Recognition of a NadR/Ttd14 AAA domain by a helical minibinder

A tryptophan on a loop, close to a patch of aliphatic and aromatic side chains, was the landmark of the site studied on the NadR/Ttd14 AAA domain-containing protein of Photobacterium damselae. The binder was a 77-residue miniprotein of three helices. Nothing here was measured: every structure and every effect was predicted.

Target sequence: MTGCVILTGGPGAGKTSVINWLAQQGWLTFEEASRYLIIEQSQHDNGILPWTDLPRFADLCFAMMSEQKRAAKQQPWAFCDRAMGDICAYLALGNQAISVELKRACSGYYPQVFVFTPKQEIYQQDSERPHTFAEAMVIHQQLVATYQQLGYQVVEVPWGEIKKRAEWILARLELESLK

Starting binder: ELEDRFEAFRRRYRQERRQYRRLRRRRVRDDDPAYRRLLAILAFFDDYLDDARELLGNGGRRAERAFDRLFRRRRRR

Backbone model:
């Protein structure tokens, strides 16, 4: 009954704006682990970062997400900005093995995973985003396949205004806006 | 200081991006291990880069505000 709801999706699909809107309304949210860890680890001379030690960085993400999942389960509803399945998808994308222990740890979230799909007409290109739209879709498809293989129902969030996307998710969960 | 750390990150990120683009230009296959590794690395950075782009697009004090905002979120721990 307690719901730790996963929000995921490929690059440039608007997920972060929706998570931020939910937080502003008073919903419990958990921040994206890789973003947090990149900032934290970059403060150390020998920090573990994706480009220096990919498997160890993934381990750090798993540890942080394990704590987030435990904390989320103590509340009626929480929204996770990505989850352990995202890390598994990235490891699979990079041809890394995924242990039985890691797959087992991916269970226990709310059974529906909400996915934000990149849209070609809106996909932004700039000097800081290296992926083409085609590559963004490869990442996205890996995320969807991974969550399906883990046994989750993948639910696509329709494109639209930030507020309407958030309300669509809440309605799907039979929840109302808090403000 | 905050700006120095942001500049160090941008330099390293540009190095990785150049290698990624070089592999793409050489027309490596989608299943090439080096290409797939770099794609996975950049996927890990995607949400971090989205925050940085938003703050940089707002102009002025970009690096300082970006890191200060993110550090405030961490102080709750």
């Amino acid at each position: 009954m307690t719901g730790c709801v996963i929000l995921t999706g490929g690059p440039g699909a608007g997920k972060t704006s929706v998570i931020n809107w939910l937080a502003q309304q008073g919903w419990l949210t958990f921040e994206e682990a890789s973003r947090y860890l990149i900032i934290e680890q970059s403060q150390h001379d020998n920090g573990i970062l994706p480009w220096t030690d990919l498997p160890r960085f993934a381990d750090l993400c798993f540890a942080m997400m394990s704590e987030q999942k435990r904390a989320a389960k103590q509340q009626p509803w929480a929204f996770c900005d990505r989850a352990m399945g995202d890390i598994c998808a990235y490891l699979a994308l990079g041809n890394q093995a995924i242990s039985v222990e890691l797959k087992r740890a991916c269970s226990g979230y709310y059974p529906q995973v909400f996915v934000f799909t990149p849209k070609q007409e809106i996909y932004q290109q700039d000097s800081e985003r290296p992926h083409t739209f085609a590559e963004a879709m490869v990442i996205h498809q890996q995320l969807v396949a991974t969550y399906q293989q883990l046994g989750y129902q993948v639910v696509e969030v329709p494109w639209g205004e930030i507020k309407k996307r958030a309300e669509w998710i809440l309605a799907r969960l039979e929840l109302e806006s808090l403000k | 200081e905050l700006e120095d750390r942001f500049e160090a990150f941008r330099r390293r990120y540009r190095q990785e991006r150049r290698q990624y683009r070089r592999l793409r230009r050489r027309r490596v296959r989608d299943d090439d291990p080096a290409y797939r590794r770099l794609l996975a690395i950049l996927a890990f950075f995607d949400d971090y880069l989205d925050d940085a782009r938003e703050l940089l697009g707002n102009g002025g004090r970009r690096a300082e505000r970006a890191f200060d905002r993110l550090f405030r979120r961490r102080r709750r721990r």

Each design was made from the best one so far, called the incumbent, and compared with it. Mutations, all in the binder, were carried forward only when a design became the incumbent.

1. The Y20R+F71S mutations were predicted to compromise affinity for the target severely. Binder Tyr20, in helix 1, had lain against target Pro130 and hydrogen-bonded to Glu135, while binder Phe71, in helix 3, had no lasting target contact. The variant could not be placed reliably on the target. Two aromatic rings were lost at once, so neither could be singled out.

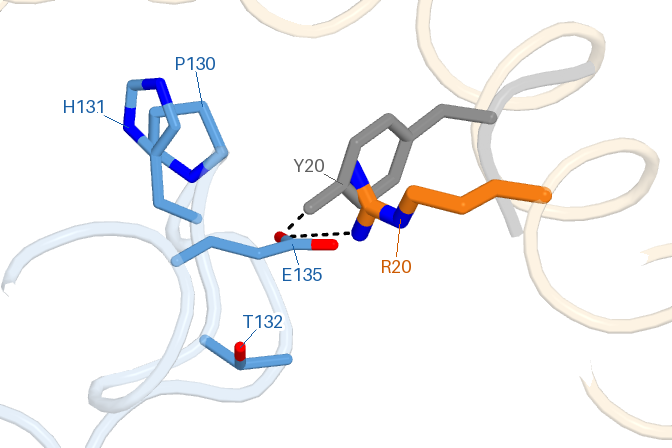
Y20R near target Pro130, His131, Thr132 and Glu135, with the old side chain gray, the new one orange and target residues blue. These views use one predicted model apiece and draw its polar contacts as dashes; the discussion ignores those that don't recur across predictions.

2. Swapped into the incumbent, the R12E+F44L changes impaired predicted binding. Binder Arg12 had rested on target Trp51. Binder Phe44, in helix 2, had occupied a hydrophobic pocket formed by target Pro50, Leu54, Phe57, Ala58, Cys61 and Tyr90, with its backbone hydrogen-bonded to Ser34. No dependable pose emerged, leaving both the charge reversal and the smaller pocket residue as possible causes.

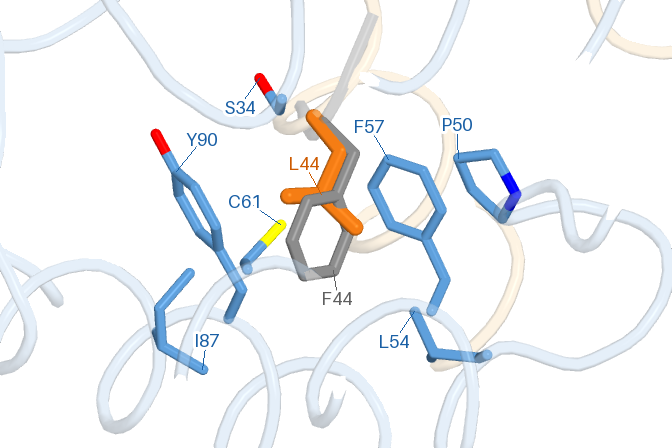
F44L among target Ser34, Pro50, Leu54, Phe57, Cys61 and Tyr90.

3. R24H+R37F+F44Y+F71T, when compared with the incumbent, produced much looser predicted binding. Binder Arg24 had formed a salt bridge with target Glu135, and binder Arg37 a hydrogen bond to the backbone of target Trp51. Tyrosine at position 44 would bring a hydroxyl into a largely nonpolar pocket, and the Phe71 ring was again removed. With the pose uncertain, these liabilities could not be separated.

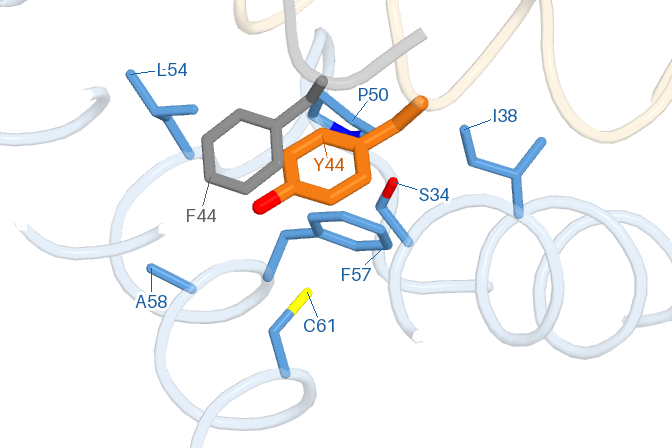
F44Y, laid onto the earlier design's pose, with target Ile38, Pro50, Leu54, Phe57, Ala58 and Cys61.

4. The F44L mutation alone was predicted to compromise affinity severely, and it left no credible binding pose. Leucine is hydrophobic but lacks the reach and flat face of phenylalanine, which suggested that the pocket required a particular shape as well as nonpolar character. The milder loss in design 2 was poor evidence of rescue by R12E, since neither variant had a reliable pose.

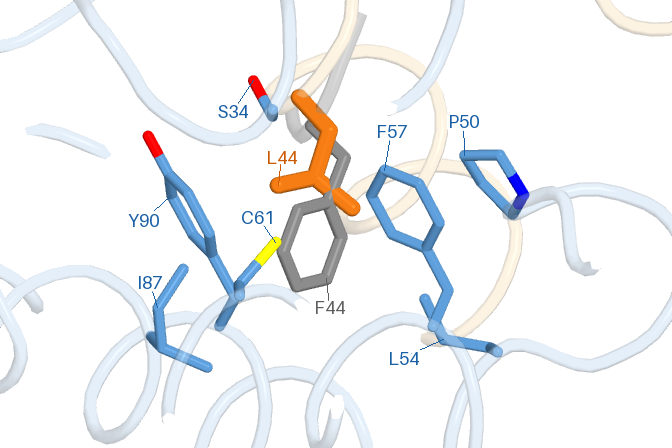
F44L with target Pro50, Leu54, Phe57, Cys61, Ile87 and Tyr90.

5. Introduced into the incumbent, the F44H+R74M changes greatly impaired predicted binding. Binder Arg74, in helix 3, had lain against target Ile39, and the variant's placement was again unresolved. Histidine retains a flat ring at position 44, but a smaller, polar one that is costly to bury. Although R74M may have contributed, the result fitted a pocket that preferred a full-sized, nonpolar ring.

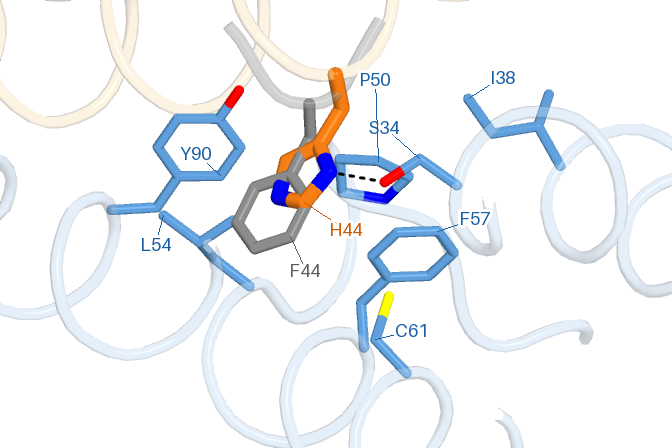
F44H with target Ile38, Pro50, Leu54, Phe57, Cys61 and Tyr90.

6. D47S, when compared with the incumbent, produced looser predicted binding. Binder Asp47, in helix 2, had formed salt bridges with target Lys15 and Arg82, despite lying near the acidic Glu32 and Asp81. Serine hydrogen-bonded to Glu32 and Arg82, but both ion pairs were gone. Their loss apparently outweighed any relief from the neighboring negative charges.

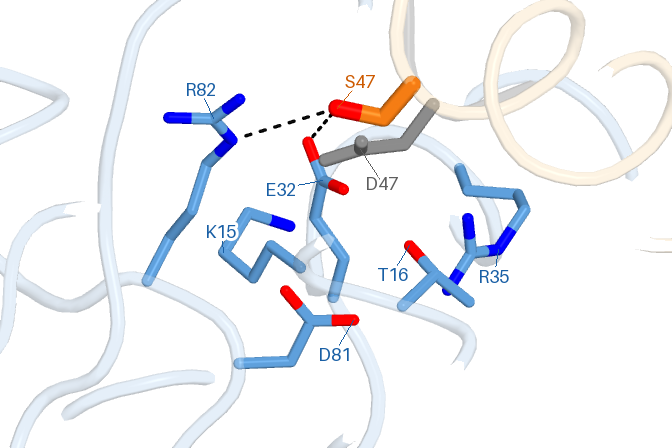
D47S near target Lys15, Glu32, Asp81 and Arg82.

7. The F71D mutation was predicted to compromise affinity. Neither phenylalanine nor aspartate at this binder position made a persistent contact with the target, so the contacts offered no explanation. The ring may have helped pack helix 3 against the rest of the binder, which would also fit the losses in the designs carrying serine or threonine there.

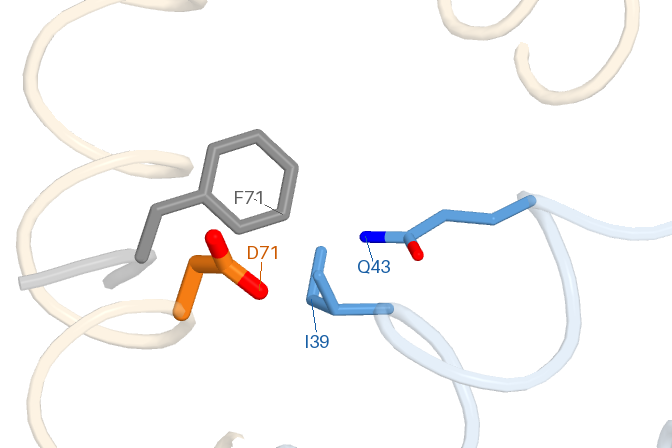
F71D with target Ile39 and Gln43.

8. Swapped into the incumbent, the D47E change impaired predicted binding. Glutamate kept the salt bridges to target Lys15 and Arg82 and remained close to Glu32 and Asp81, so no missing contact accounted for the loss. Its extra methylene may have been awkward in this crowded, charged cluster. Taken with D47S, the result implied that both charge and length mattered.

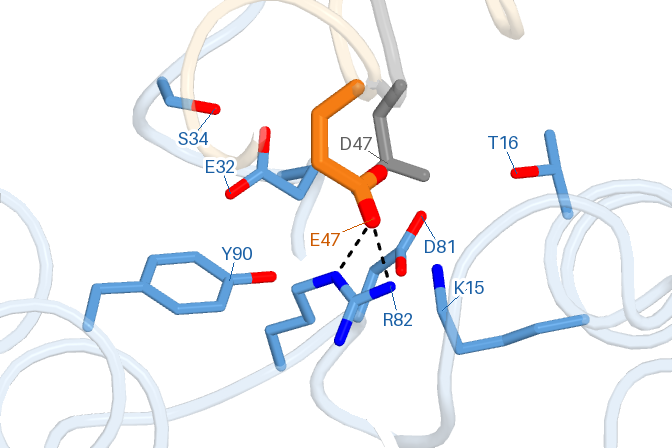
D47E near target Lys15, Glu32, Asp81 and Arg82.

9. R12K+F45I+D46H+D51S, when compared with the incumbent, produced roughly equivalent predicted binding. Binder Lys12 still rested on target Trp51, and binder Ile45 kept the contacts with target Ile38 and Trp51 while adding Pro50. Binder His46 exchanged a salt bridge to target Arg129 for a hydrogen bond to Arg82, and binder Ser51 gave up the salt bridge to target Arg35. The pose shifted, and gains may have offset losses. The incumbent was retained.

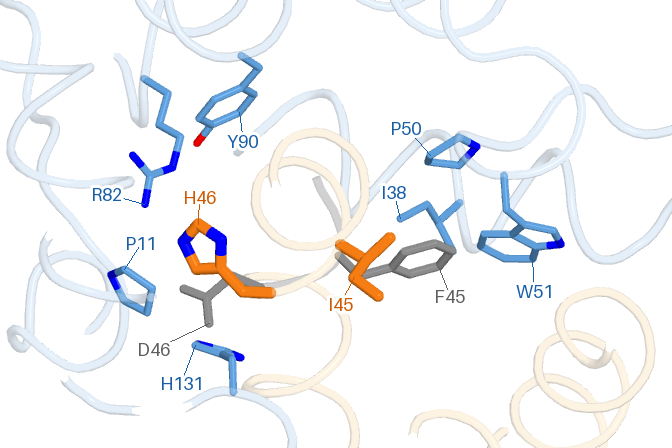
D46H and F45I with target Pro11, Ile38, Pro50, Trp51 and Arg82.

10. The R17A mutation was predicted to boost affinity, and this design became the incumbent. Binder Arg17, in helix 1, had touched target Ser127 and Pro130 and hydrogen-bonded to the Ser127 backbone. Alanine made no lasting contact, but binder Arg24 gained a hydrogen bond to the backbone of target Pro130. A small, helix-favoring residue may have let helix 1 settle better against this loop than a long, flexible one had.

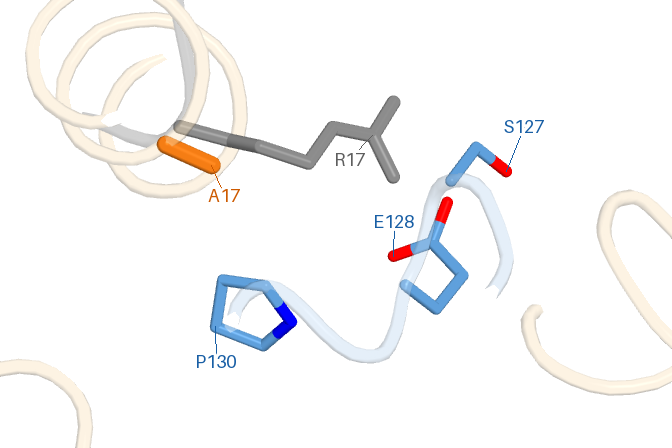
R17A beside target Ser127, Glu128 and Pro130.

11. Introduced into the incumbent, the R12Q+Y20L changes boosted predicted binding and were carried forward. Binder Gln12 preserved the contact with target Trp51. Binder Leu20 stayed on target Pro130 but lost the tyrosine's contacts with His131 and Glu135, including the hydrogen bond, while binder Tyr35 and Leu39 now packed against Glu135. That hydrogen bond thus appeared dispensable, and leucine suited the nonpolar proline ring, although neither mutation could be credited alone.

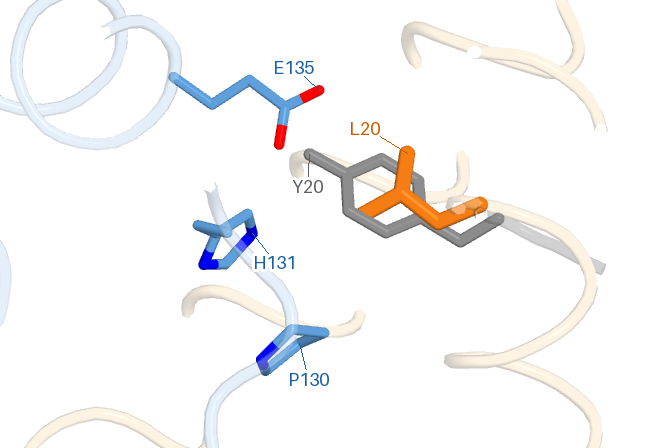
Y20L near target Pro130, His131 and Glu135.

12. R5L+Y35R, when compared with the incumbent, produced much looser predicted binding. Binder Arg5, early in helix 1, had packed against target Gln43 and His44 and paired with Asp45, whereas leucine only grazed Ser42 and Gln43. Binder Arg35 replaced the tyrosine's hydrogen bond and packing at target Glu135 with a salt bridge. Binder Leu2, Phe9 and Tyr13 also lost contacts, suggesting a loosening of helix 1 for which the new ion pair did not compensate.

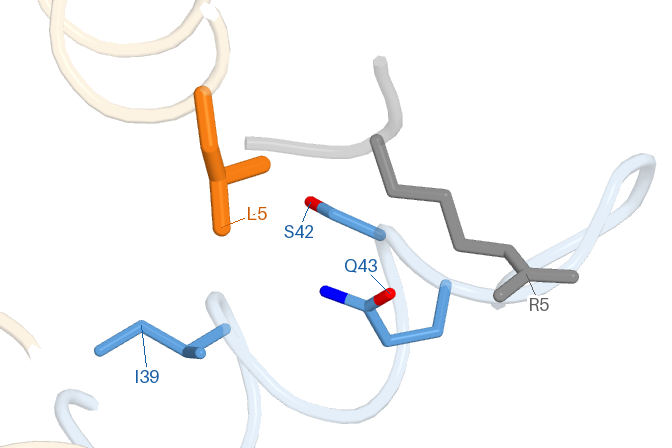
R5L, with the old binder laid onto the new pose, near target Ile39, Ser42 and Gln43.

13. The L39F+D46P mutations were predicted to compromise affinity severely. Binder Phe39 extended the leucine's packing on target Leu93 and Glu135 to His131, Val138 and Ile139, but its backbone hydrogen bond to His131 was lost. Binder Pro46 gave up the aspartate's contact with target Pro11 and only brushed Glu32 and Arg82. Proline cannot donate a backbone hydrogen bond, and it may have distorted helix 2 between Phe44 and Asp47.

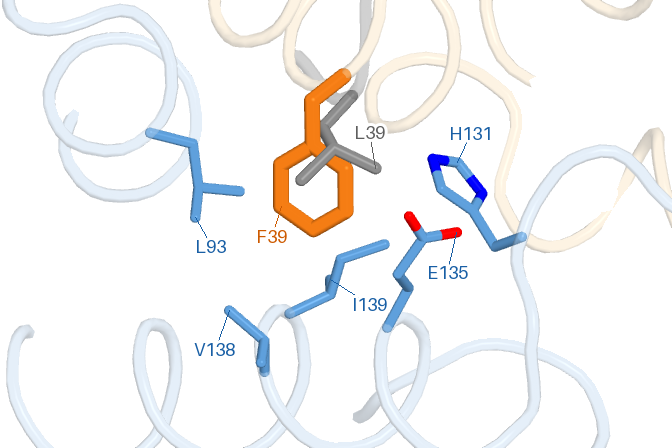
L39F with target Leu93, His131, Glu135, Val138 and Ile139.

14. Swapped into the incumbent, the R25E+R37L+L39F+G59T changes boosted predicted binding, and this design took its place. Binder Phe39 again spread across target Leu93, His131, Glu135, Val138 and Ile139, this time keeping the backbone hydrogen bond to His131. Binder Leu37 lost the arginine's hydrogen bond to the target Trp51 backbone and made only glancing contacts, while binder Glu25 and Thr59 made no lasting ones. The broader packing at position 39 was a plausible, though not isolated, source of the gain, and its tolerance here pointed to proline as the problem in design 13.

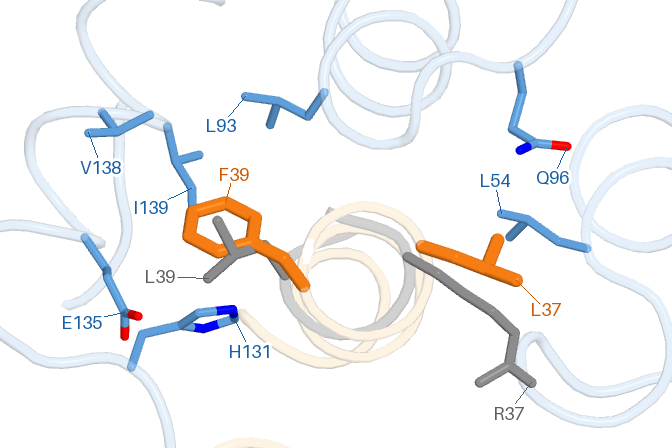
L39F and R37L with target Leu54, Leu93, Gln96, His131, Val138 and Ile139.

15. R5E+Y13M+L49M+E54R, when compared with the incumbent, produced much looser predicted binding. Binder Glu5 lost the arginine's hold on target Gln43, His44 and Asp45, and binder Met13 lost the tyrosine's hold on target Trp51 and Glu128. Binder Met49 still touched Glu128, but binder Arg54 gave up the glutamate's hydrogen bond to target Ser17. The damage was spread over two helices and could not be assigned to one mutation.

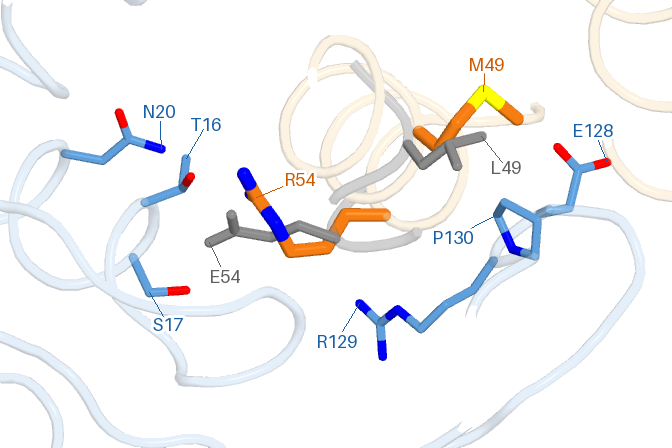
E54R and L49M with target Thr16, Ser17, Asn20 and Glu128.

16. The Y13M mutation alone was predicted to compromise affinity severely. Binder Tyr13 had bridged two target loops, packing on Trp51 and Glu128 and hydrogen-bonding to the Glu128 backbone. Methionine reached only Trp51, and binder Phe9, Glu16 and Leu20 lost contacts too. The rigid ring and its hydroxyl probably helped seat helix 1, and their removal could have explained much of the loss in design 15.

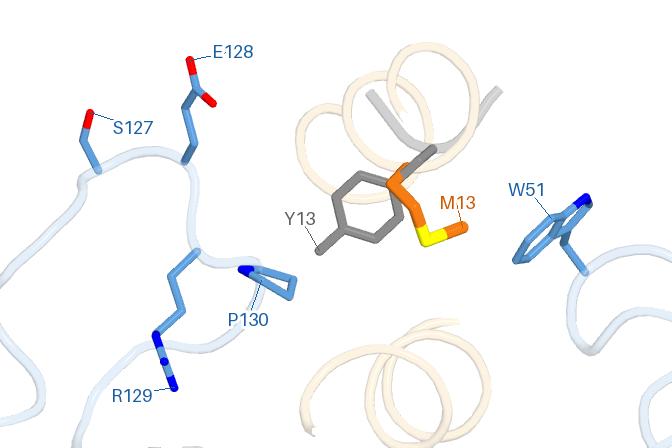
Y13M with target Trp51, Ser127, Glu128 and Pro130.

The best binder overall was design 14, which carried R12Q+R17A+Y20L+R25E+R37L+L39F+G59T. It was predicted to bind far better than the starting design, with a confidently modelled interface.

Final binder: ELEDRFEAFRRQYRQEARQLRRLRERRVRDDDPAYRLLFAILAFFDDYLDDARELLGNTGRRAERAFDRLFRRRRRR

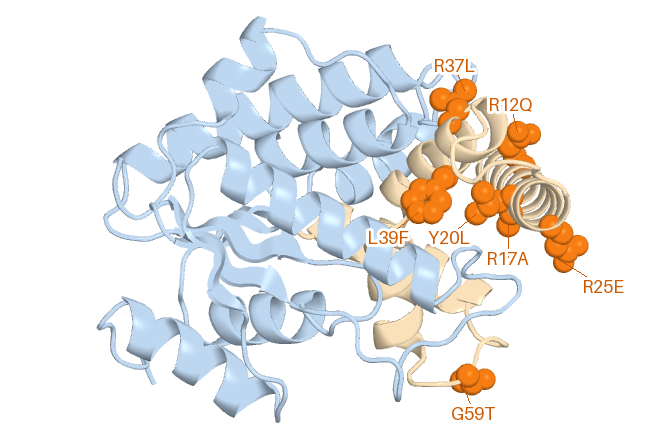
The whole final complex, with the target pale blue, the binder pale orange and the side chains that differ from the start as orange spheres.

The predictions favored a binder with three precisely matched side chains: phenylalanine at position 44 in the pocket lined by target Leu54, Phe57 and Tyr90; aspartate at 47 between target Lys15 and Arg82; and tyrosine at 13 spanning target Trp51 and Glu128. They also favored alanine over arginine at 17 and a retained phenylalanine at 71. Evidence from combined mutations supported arginine at binder position 5 beside target Asp45, leucine at 20 on target Pro130, and phenylalanine at 39 against target Leu93, Val138 and Ile139.

The predictions disfavored smaller or more polar residues at position 44, a neutral or longer side chain at 47, methionine at 13 and, less directly, proline within helix 2. Fit at the anchoring positions appeared to matter more than the accumulation of polar contacts, several of which were given up in designs that improved.